# Editing a minibinder against a bacterial SCP2 domain

The target is a bacterial SCP2 domain-containing protein, possibly just one domain of it. Its binding site combines nonpolar side chains on helices with a lysine-rich loop and strand.

Target sequence: MYENAKQVFEEKIATKIKTDPSKAKAIGALVVFHITGAQQGDWTLDCSKEPAILAEGGTEGAKVEVTMSEEDFVKLANGGLNPQMAFLGGKLKVKGDMGLAIKLGQILT

Starting binder, a helical minibinder of 87 residues: SRMARLLKIAVKEKEEEIKRYEKDPKVTYKEAKKLLDDTLGRKENVKMLKAMEPGYAKEYQGYIKIIEKFIKRAKKLAAKKEKEENN

Structure prediction before any mutation:
């Protein structure tokens, strides 16, 4: 089980884009994650590249921006939070292309 | 309906969360502000769903009205905690 957002990005998401690149290719766009909380930080997933590039740090011009607290993000990655309920609950906030945000769920879970 | 059931669960979950925050004297301003921000985000997310799924517009609108009551409670809590921490 993952304990923090850095582990989720560097282990779960990095592994997913490496082992199943088709999901990142389907997104095909620049994504920014705003992780809030005690260790707040931005992460960039650039799916416009092949292979997709995951980097710590934010950027401008993302087609979709996702904001989530570290606690909730870790719960999502560990299967303790349903993505639909997180969205309905306001724990997962989306700016930009909602269709791409739905596809992102397949990488995050 | 499945949508009505999902929305009832979401209402119950938020009601219980707000009650826990209101009863806990150790809640900080930062935590109360996060509760408020999440509740505001919930309203914005449901407005998007209402636009995307007009077949459930009445259900979503009813939920938005309930969320507005939750926003008032969360604003009150955040203001109380801000005042306590500035004194």
């Amino acid at each position: 089980m993952y304990e923090n957002a850095k582990q989720v990005f560097e282990e779960k998401i990095a592994t997913k884009i490496k082992t199943d690149p088709s999901k990142a290719k389907a997104i095909g766009a620049l994504v920014v994650f705003h992780i809030t909380g005690a260790q707040q930080g931005d992460w960039t997933l650039d799916c416009s590249k092949e292979p997709a590039i995951l980097a710590e740090g934010g950027t401008e011009g993302a087609k979709v921006e996702v904001t989530m607290s570290e606690e909730d993000f870790v719960k999502l990655a560990n299967g303790g939070l349903n993505p639909q309920m997180a969205f309905l609950g306001g724990k997962l906030k989306v700016k930009g292309d909602m269709g791409l945000a739905i596809k992102l769920g397949q990488i995050l879970t | 309906s499945r949508m009505a059931r999902l929305l009832k669960i979401a209402v119950k979950e938020k009601e219980e969360e707000i009650k826990r925050y209101e009863k806990d004297p150790k809640v900080t301003y930062k935590e109360a502000k996060k509760l408020l921000d999440d509740t505001l985000g919930r309203k914005e997310n449901v407005k998007m769903l209402k636009a995307m799924e007009p077949g459930y517009a009445k259900e979503y609108q009813g939920y938005i009205k309930i969320i507005e009551k939750f926003i008032k409670r969360a604003k009150k809590l955040a203001a109380k905690k801000e005042k306590e921490e500035n004194n």

All structures and outcomes here are model predictions, so experiments might show something different. Each trial edits the template, meaning the best design so far, and is compared with it.

## Trial 1

Q: Thr39, in the binder's second helix, has no steady contact with the target. What is the call on Thr39Gly: keep, cut or indifferent?

A: Cut; predicted binding worsens sharply, and no reliable bound arrangement emerges. Glycine makes a backbone more flexible, so it may destabilize the helix that carries much of the interface.

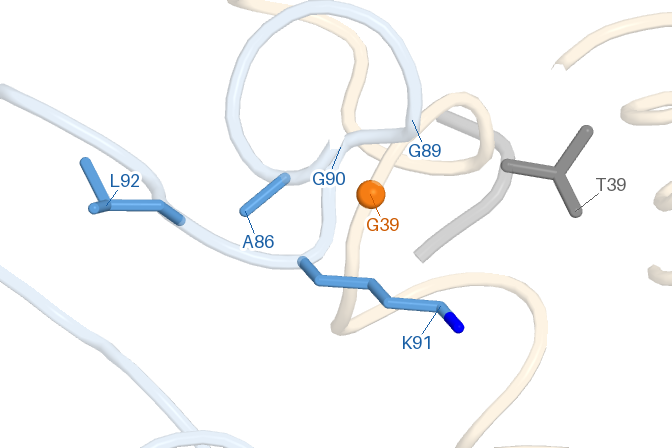
Thr39Gly overlaid on the template's pose, with the old side chain gray, the new residue orange and target residues, including Gly89 to Leu92, blue. Here and below, any dashes link polar atoms that lie close in one sampled model; only those that persist from model to model count as bonds in the text.

## Trial 2

Q: Binder Asn45, in the second helix, rests against target Phe87 and hydrogen-bonds to the backbone of Phe87 and Leu92. Does binding drop with Asn45Val?

A: Yes, it is predicted to drop steeply. The binder cannot be placed with confidence, probably because valine's side chain cannot make those hydrogen bonds.

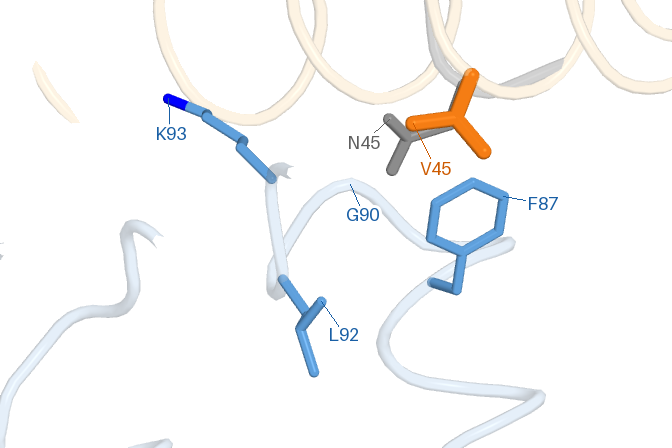
Asn45Val overlaid on the template's pose, near target Phe87 and Leu92.

## Trial 3

Q: Gly41, in the binder's second helix, only grazes target Gly90 and Lys93. Which way does affinity move with Gly41His?

A: Nowhere much; computed affinity stays about level, and the template is unchanged. Histidine settles against both residues, so there seems to be room here but little reward for filling it.

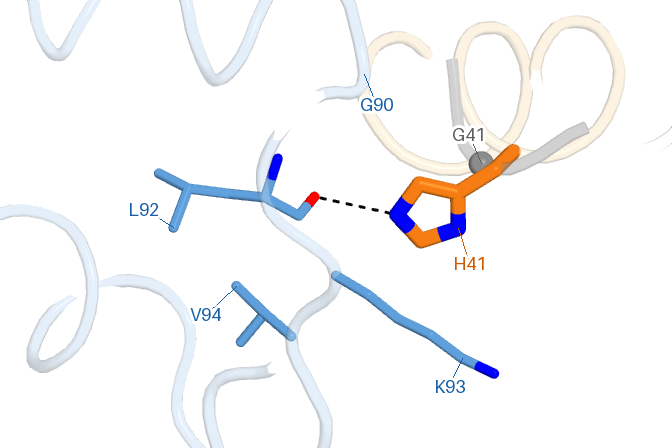
Gly41His beside target Gly90 and Lys93.

## Trial 4

Q: Leu6, in the binder's first helix, brushes target Gln84, Met85 and Leu88. How is binding affected by Leu6Ile?

A: Negatively, in the prediction, and the binder's placement becomes uncertain. Isoleucine branches next to the backbone, which may suit this helical position less well.

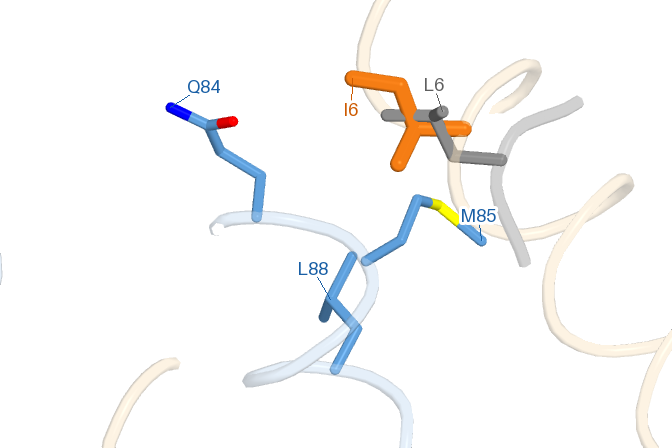
Leu6Ile with target Gln84, Met85 and Leu88.

## Trial 5

Q: Glu13, in the binder's first helix, makes no lasting target contact. Is binding impaired by Glu13Leu?

A: Yes, modelled binding is impaired, and no dependable pose appears. The contacts do not explain why.

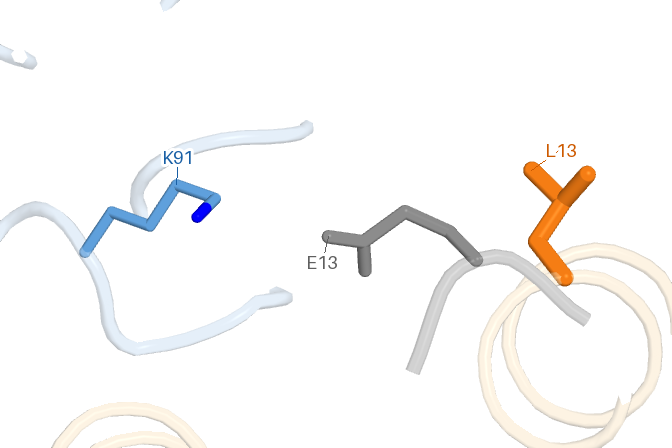
Glu13Leu near target Lys91.

## Trial 6

Q: Met52, in the binder's second helix, lies against target Met98. Could Met52Phe boost binding?

A: Yes, a boost is predicted, and this variant becomes the template. Phenylalanine keeps Met98 and also reaches target Gly99 and Ile102, while binder Met48 gains contact with target Val94. The broad ring probably covers this nonpolar patch more fully.

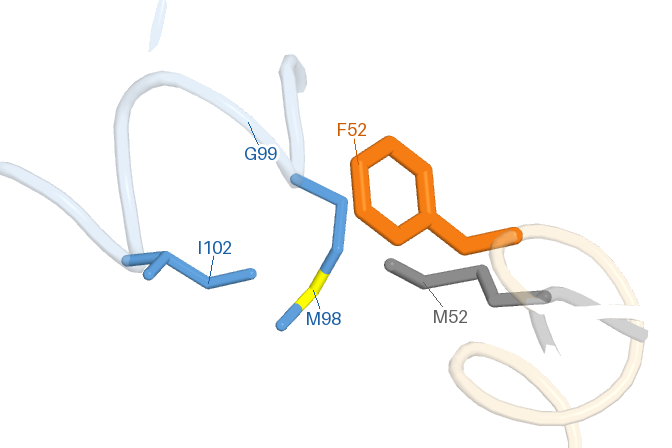
Met52Phe with target Met98, Gly99 and Ile102.

## Trial 7

Q: Binder Asn45 hydrogen-bonds to the target backbone at Phe87 and Leu92. Keep, cut or indifferent on Asn45His?

A: Cut; computed binding is far worse. Histidine touches target Phe87 and Lys93 but makes neither hydrogen bond, and the salt bridge from binder Lys34 to target Asp72 disappears. Polarity alone seems insufficient without asparagine's geometry.

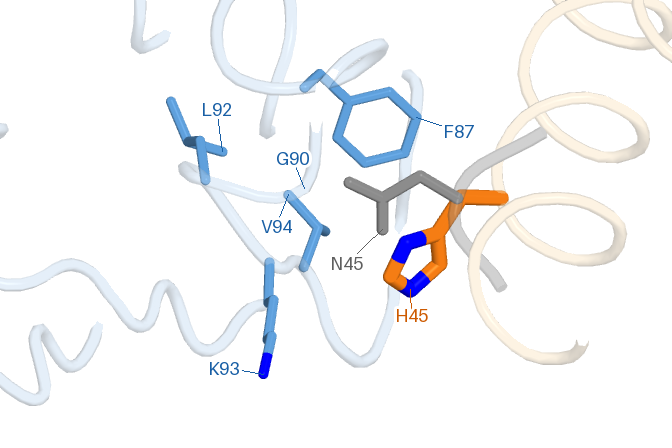
Asn45His among target Phe87, Leu92 and Lys93.

## Trial 8

Q: Leu49, in the binder's second helix, leans on target Phe87. Judge the Leu49Ile variant: does binding drop?

A: No, predicted binding climbs greatly, and the edit joins Met52Phe in the template. Isoleucine still meets Phe87. Binder Met3 and Leu6 now press against target Leu88, although binder Tyr63 loses its hydrogen bond to that residue's backbone and binder Lys34 nears the like charge of target Lys91. The altered branching may seat the whole binder better.

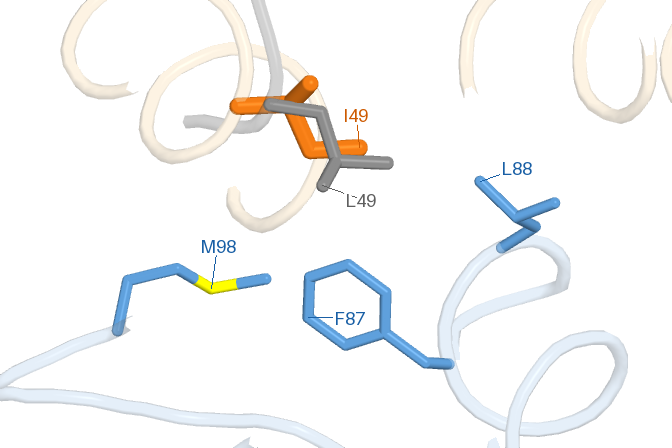
Leu49Ile with target Phe87, Leu88 and Met98.

## Trial 9

Q: Asp38, in the binder's second helix, now lies against target Lys91 and forms a salt bridge with it, despite the nearby negative charge of target Asp72. Which direction does affinity take with Asp38Glu?

A: Steeply downward, by prediction. Glutamate holds no steady target contact, and binder Lys34 loses its bridge to Asp72. The charge is unchanged, so the extra length probably misplaces it.

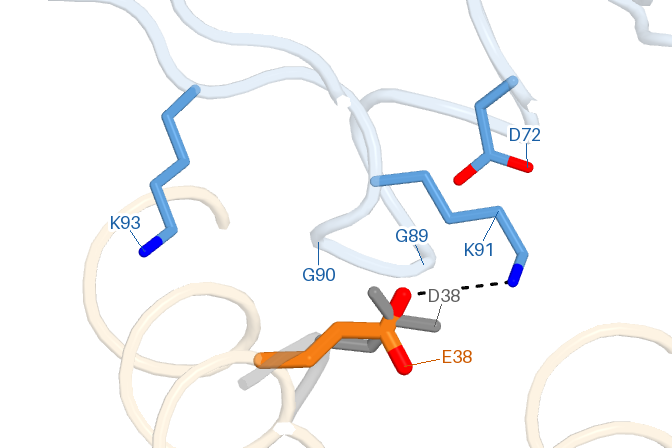
Asp38Glu near target Asp72, Lys91 and Lys93.

## Trial 10

Q: Binder Asp38 sits near both negative Asp72 and positive Lys91 on the target. How is binding affected by the charge reversal Asp38Arg?

A: Very negatively, as modelled. Arginine finds no stable partner, the binder shifts, and its first helix loses contacts with target Leu88. Pairing with Lys91 appears to matter more than relieving repulsion from Asp72.

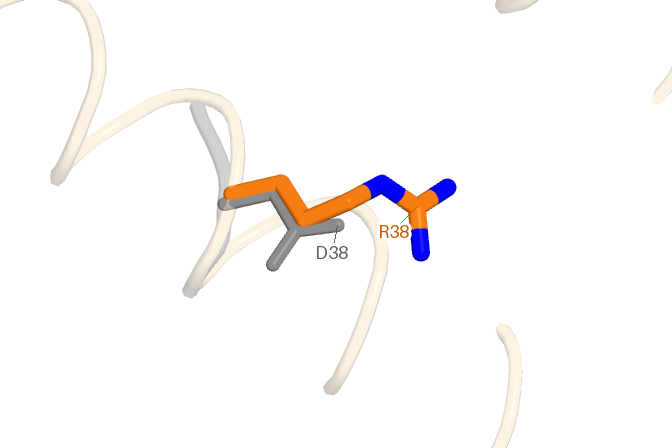
Asp38Arg with the template overlaid on the new pose and no target residue close enough to draw.

## Trial 11

Q: Binder Asn45 now hydrogen-bonds to the target backbone at Val94 as well as Phe87 and Leu92. Is binding impaired by Asn45Leu?

A: Yes, severe impairment is predicted, with no trustworthy pose. Leucine resembles asparagine in shape but lacks its amide. Together with valine and histidine, it points to the hydrogen bonds as this position's main contribution.

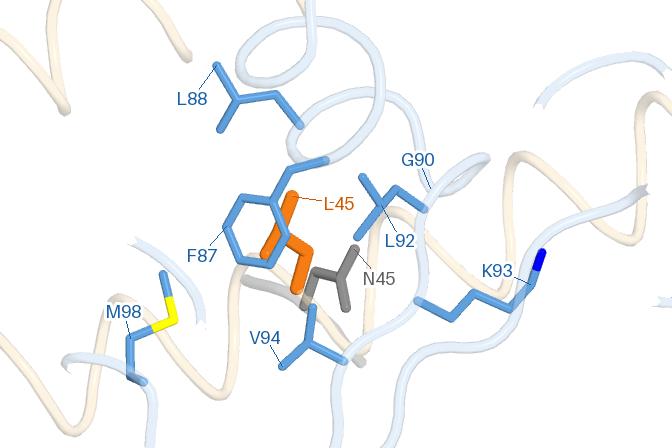
Asn45Leu overlaid on the template's pose, near target Phe87, Leu92 and Val94.

## Trial 12

Q: Met48, in the binder's second helix, spans target Val94, Lys95 and Met98. Could Met48Leu strengthen binding?

A: No, it is expected to reduce binding. Leucine retains Val94 and Met98 but misses Lys95, and binder Met3 and Leu6 leave target Leu88. Methionine's longer, flexible chain may follow this surface better.

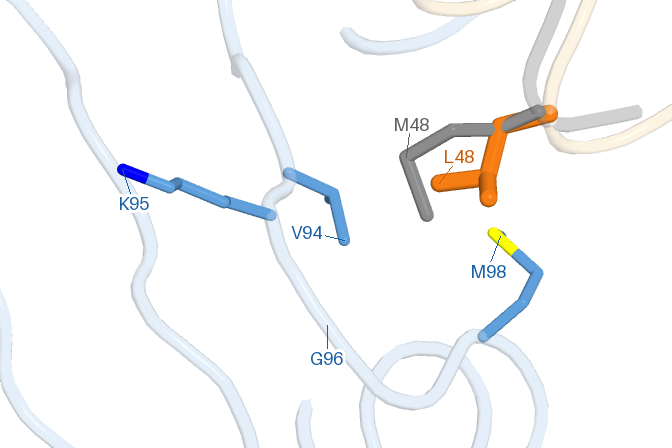
Met48Leu with target Val94, Lys95 and Met98.

## Trial 13

Q: Arg2, at the start of the binder's first helix, hydrogen-bonds to target Gln84. What is the call on Arg2Leu: keep, cut or indifferent?

A: Cut; predicted binding worsens greatly. Leucine makes no steady contact, and binder Met3 and Leu6 lose target Leu88, though some contacts form elsewhere. Arginine may tether this end of the helix.

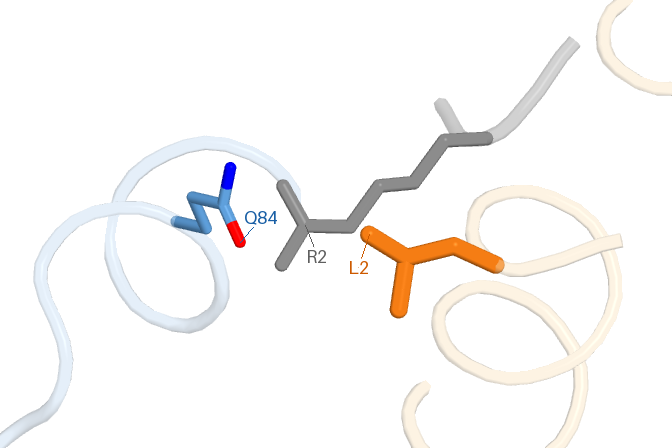
Arg2Leu beside target Gln84.

## Trial 14

Q: Binder Met48 touches target Val94, Lys95 and Met98. Judge Met48Gln: does binding drop?

A: Yes, computed binding drops. Glutamine keeps Met98 and hydrogen-bonds to the Val94 backbone, but gives up the close fit against Val94 and Lys95. The new bond apparently cannot repay the lost nonpolar contact.

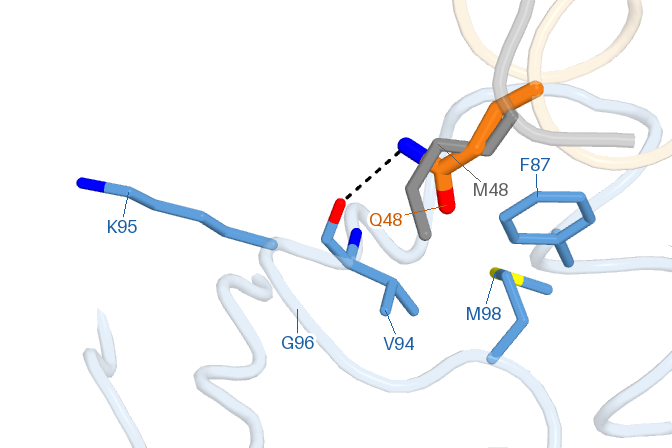
Met48Gln with target Val94, Lys95 and Met98.

## Trial 15

Q: Binder Arg2 reaches target Gln84 with a hydrogen bond. Which way does affinity move with Arg2Met?

A: Far downward, in the prediction. Methionine has no lasting target contact, and binder Asn45 loses its bond to target Val94. As with leucine, the missing polar tip is the likely cause.

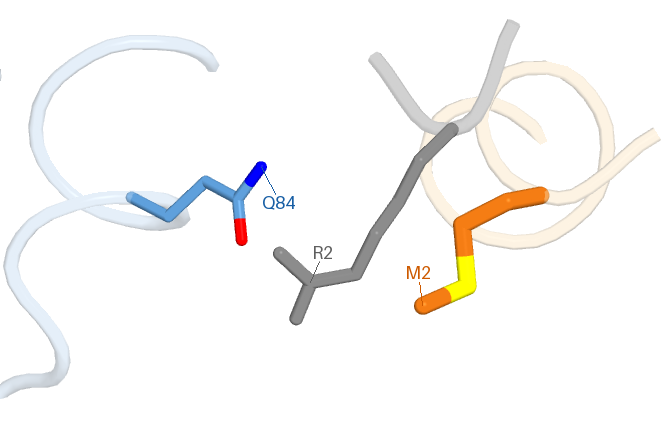
Arg2Met beside target Gln84.

## Trial 16

Q: Lys19, in the binder's first helix, has no regular partner on the target. How is binding affected by Lys19Asp?

A: Negatively, as computed. Aspartate has no partner either, yet contacts with target Leu88 and Asp72 change elsewhere. No direct contact explains this, though aspartate's low helix propensity might contribute.

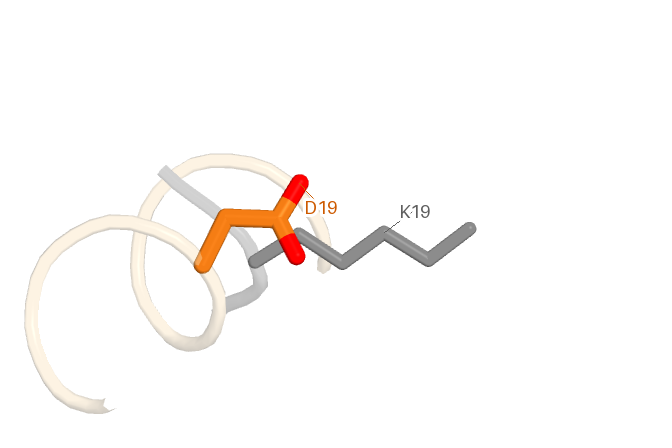
Lys19Asp, with no target residue close enough to draw.

## Trial 17

Q: Binder Asp38 pairs with target Lys91 close to target Asp72. Is binding impaired by Asp38Asn?

A: Yes, modelled binding is badly impaired. Asparagine, similar in size but neutral, keeps no steady contact, and binder Lys34 loses its salt bridge. Taken with glutamate and arginine, this suggests the position needs both short reach and negative charge.

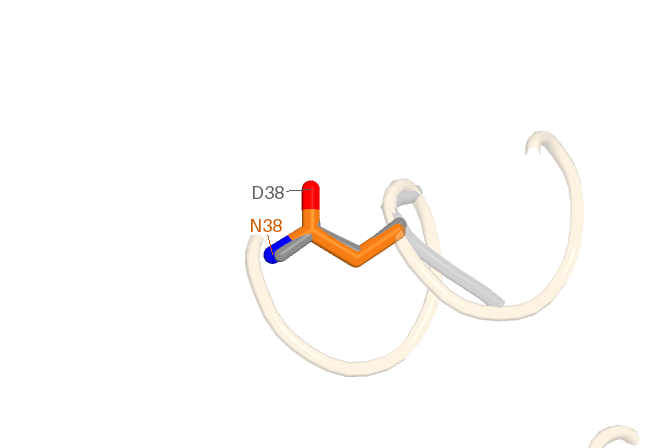
Asp38Asn with the template overlaid on the new pose and no target residue near enough to show.

## Trial 18

Q: Leu7, in the binder's first helix, rests on target Leu88. Could Leu7Tyr boost binding?

A: No, predicted binding stays about level, so the template keeps leucine. Tyrosine also meets Leu88, while binder Met3 loses it. The larger ring seems merely tolerated.

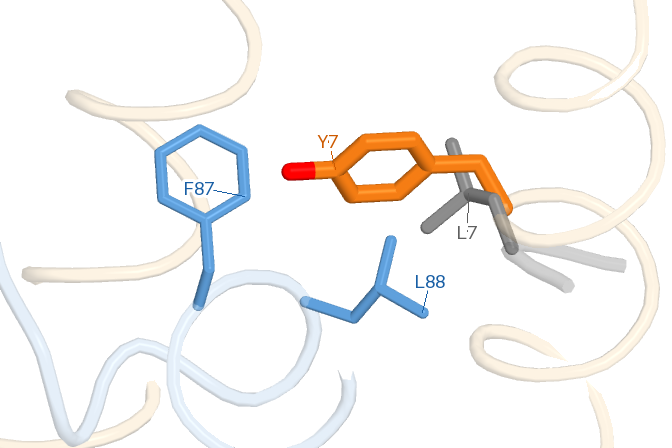
Leu7Tyr near target Phe87 and Leu88.

## Trial 19

Q: Arg42, in the binder's second helix, lies across target Leu88 and Gly89 and hydrogen-bonds to the Leu88 backbone. Keep, cut or indifferent on Arg42Met?

A: Keep; predicted binding improves, and the edit enters the template. Methionine covers the same residues without the hydrogen bond, and binder Ala10 gains contact with Leu88. An uncharged chain probably suits these nonpolar surroundings better.

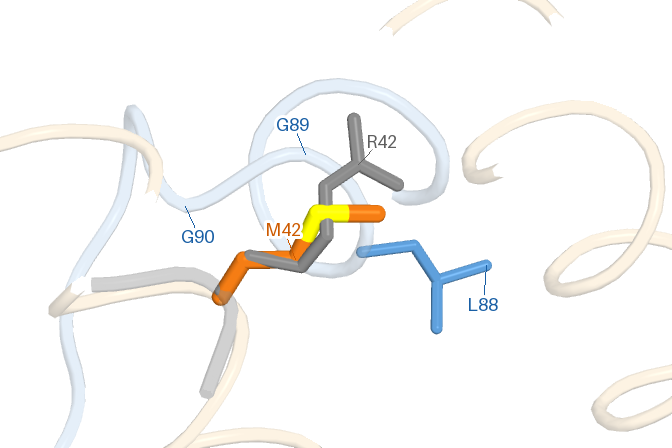
Arg42Met with target Leu88, Gly89 and Gly90.

## The resulting design

The best design is Arg42Met + Leu49Ile + Met52Phe. It is predicted to bind far better than the start, with a confidently modelled interface.

Final sequence: SRMARLLKIAVKEKEEEIKRYEKDPKVTYKEAKKLLDDTLGMKENVKMIKAFEPGYAKEYQGYIKIIEKFIKRAKKLAAKKEKEENN

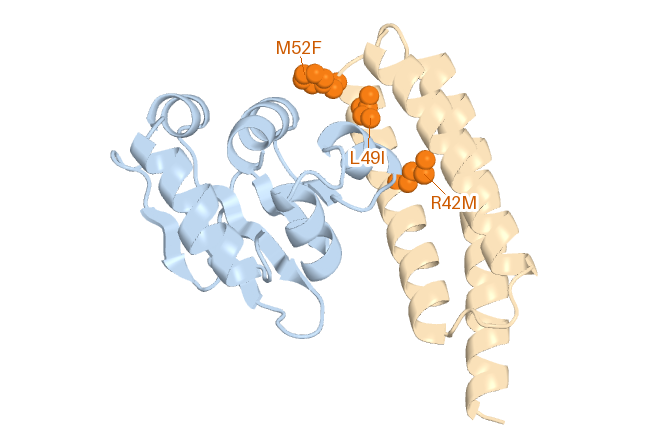
The final complex, with the target pale blue, the binder pale orange and the side chains of Arg42Met + Leu49Ile + Met52Phe as orange spheres.

## What this target wants from a binder

The predictions favor a row of well-fitted nonpolar side chains along the binder's second helix: methionine at 42 over target Leu88 and Gly89, methionine at 48 across target Val94, Lys95 and Met98, isoleucine at 49 against target Phe87, and phenylalanine at 52 on target Met98 and Ile102. Nonpolar residues of the first helix complete the cover of target Met85 and Leu88.

They also favor precise polar anchors: binder Asn45 for the target backbone at Phe87, Leu92 and Val94, the short, negative binder Asp38 for target Lys91, and binder Arg2 for target Gln84. Every replacement tried at these positions greatly weakens predicted binding.

Beyond protecting those anchors, the predictions argue against glycine at binder position 39, isoleucine at 6, and leucine or glutamine at 48. Extra bulk at 7 or 41 brings no clear gain, while Glu13Leu and Lys19Asp warn that a residue without target contacts is not necessarily free to change.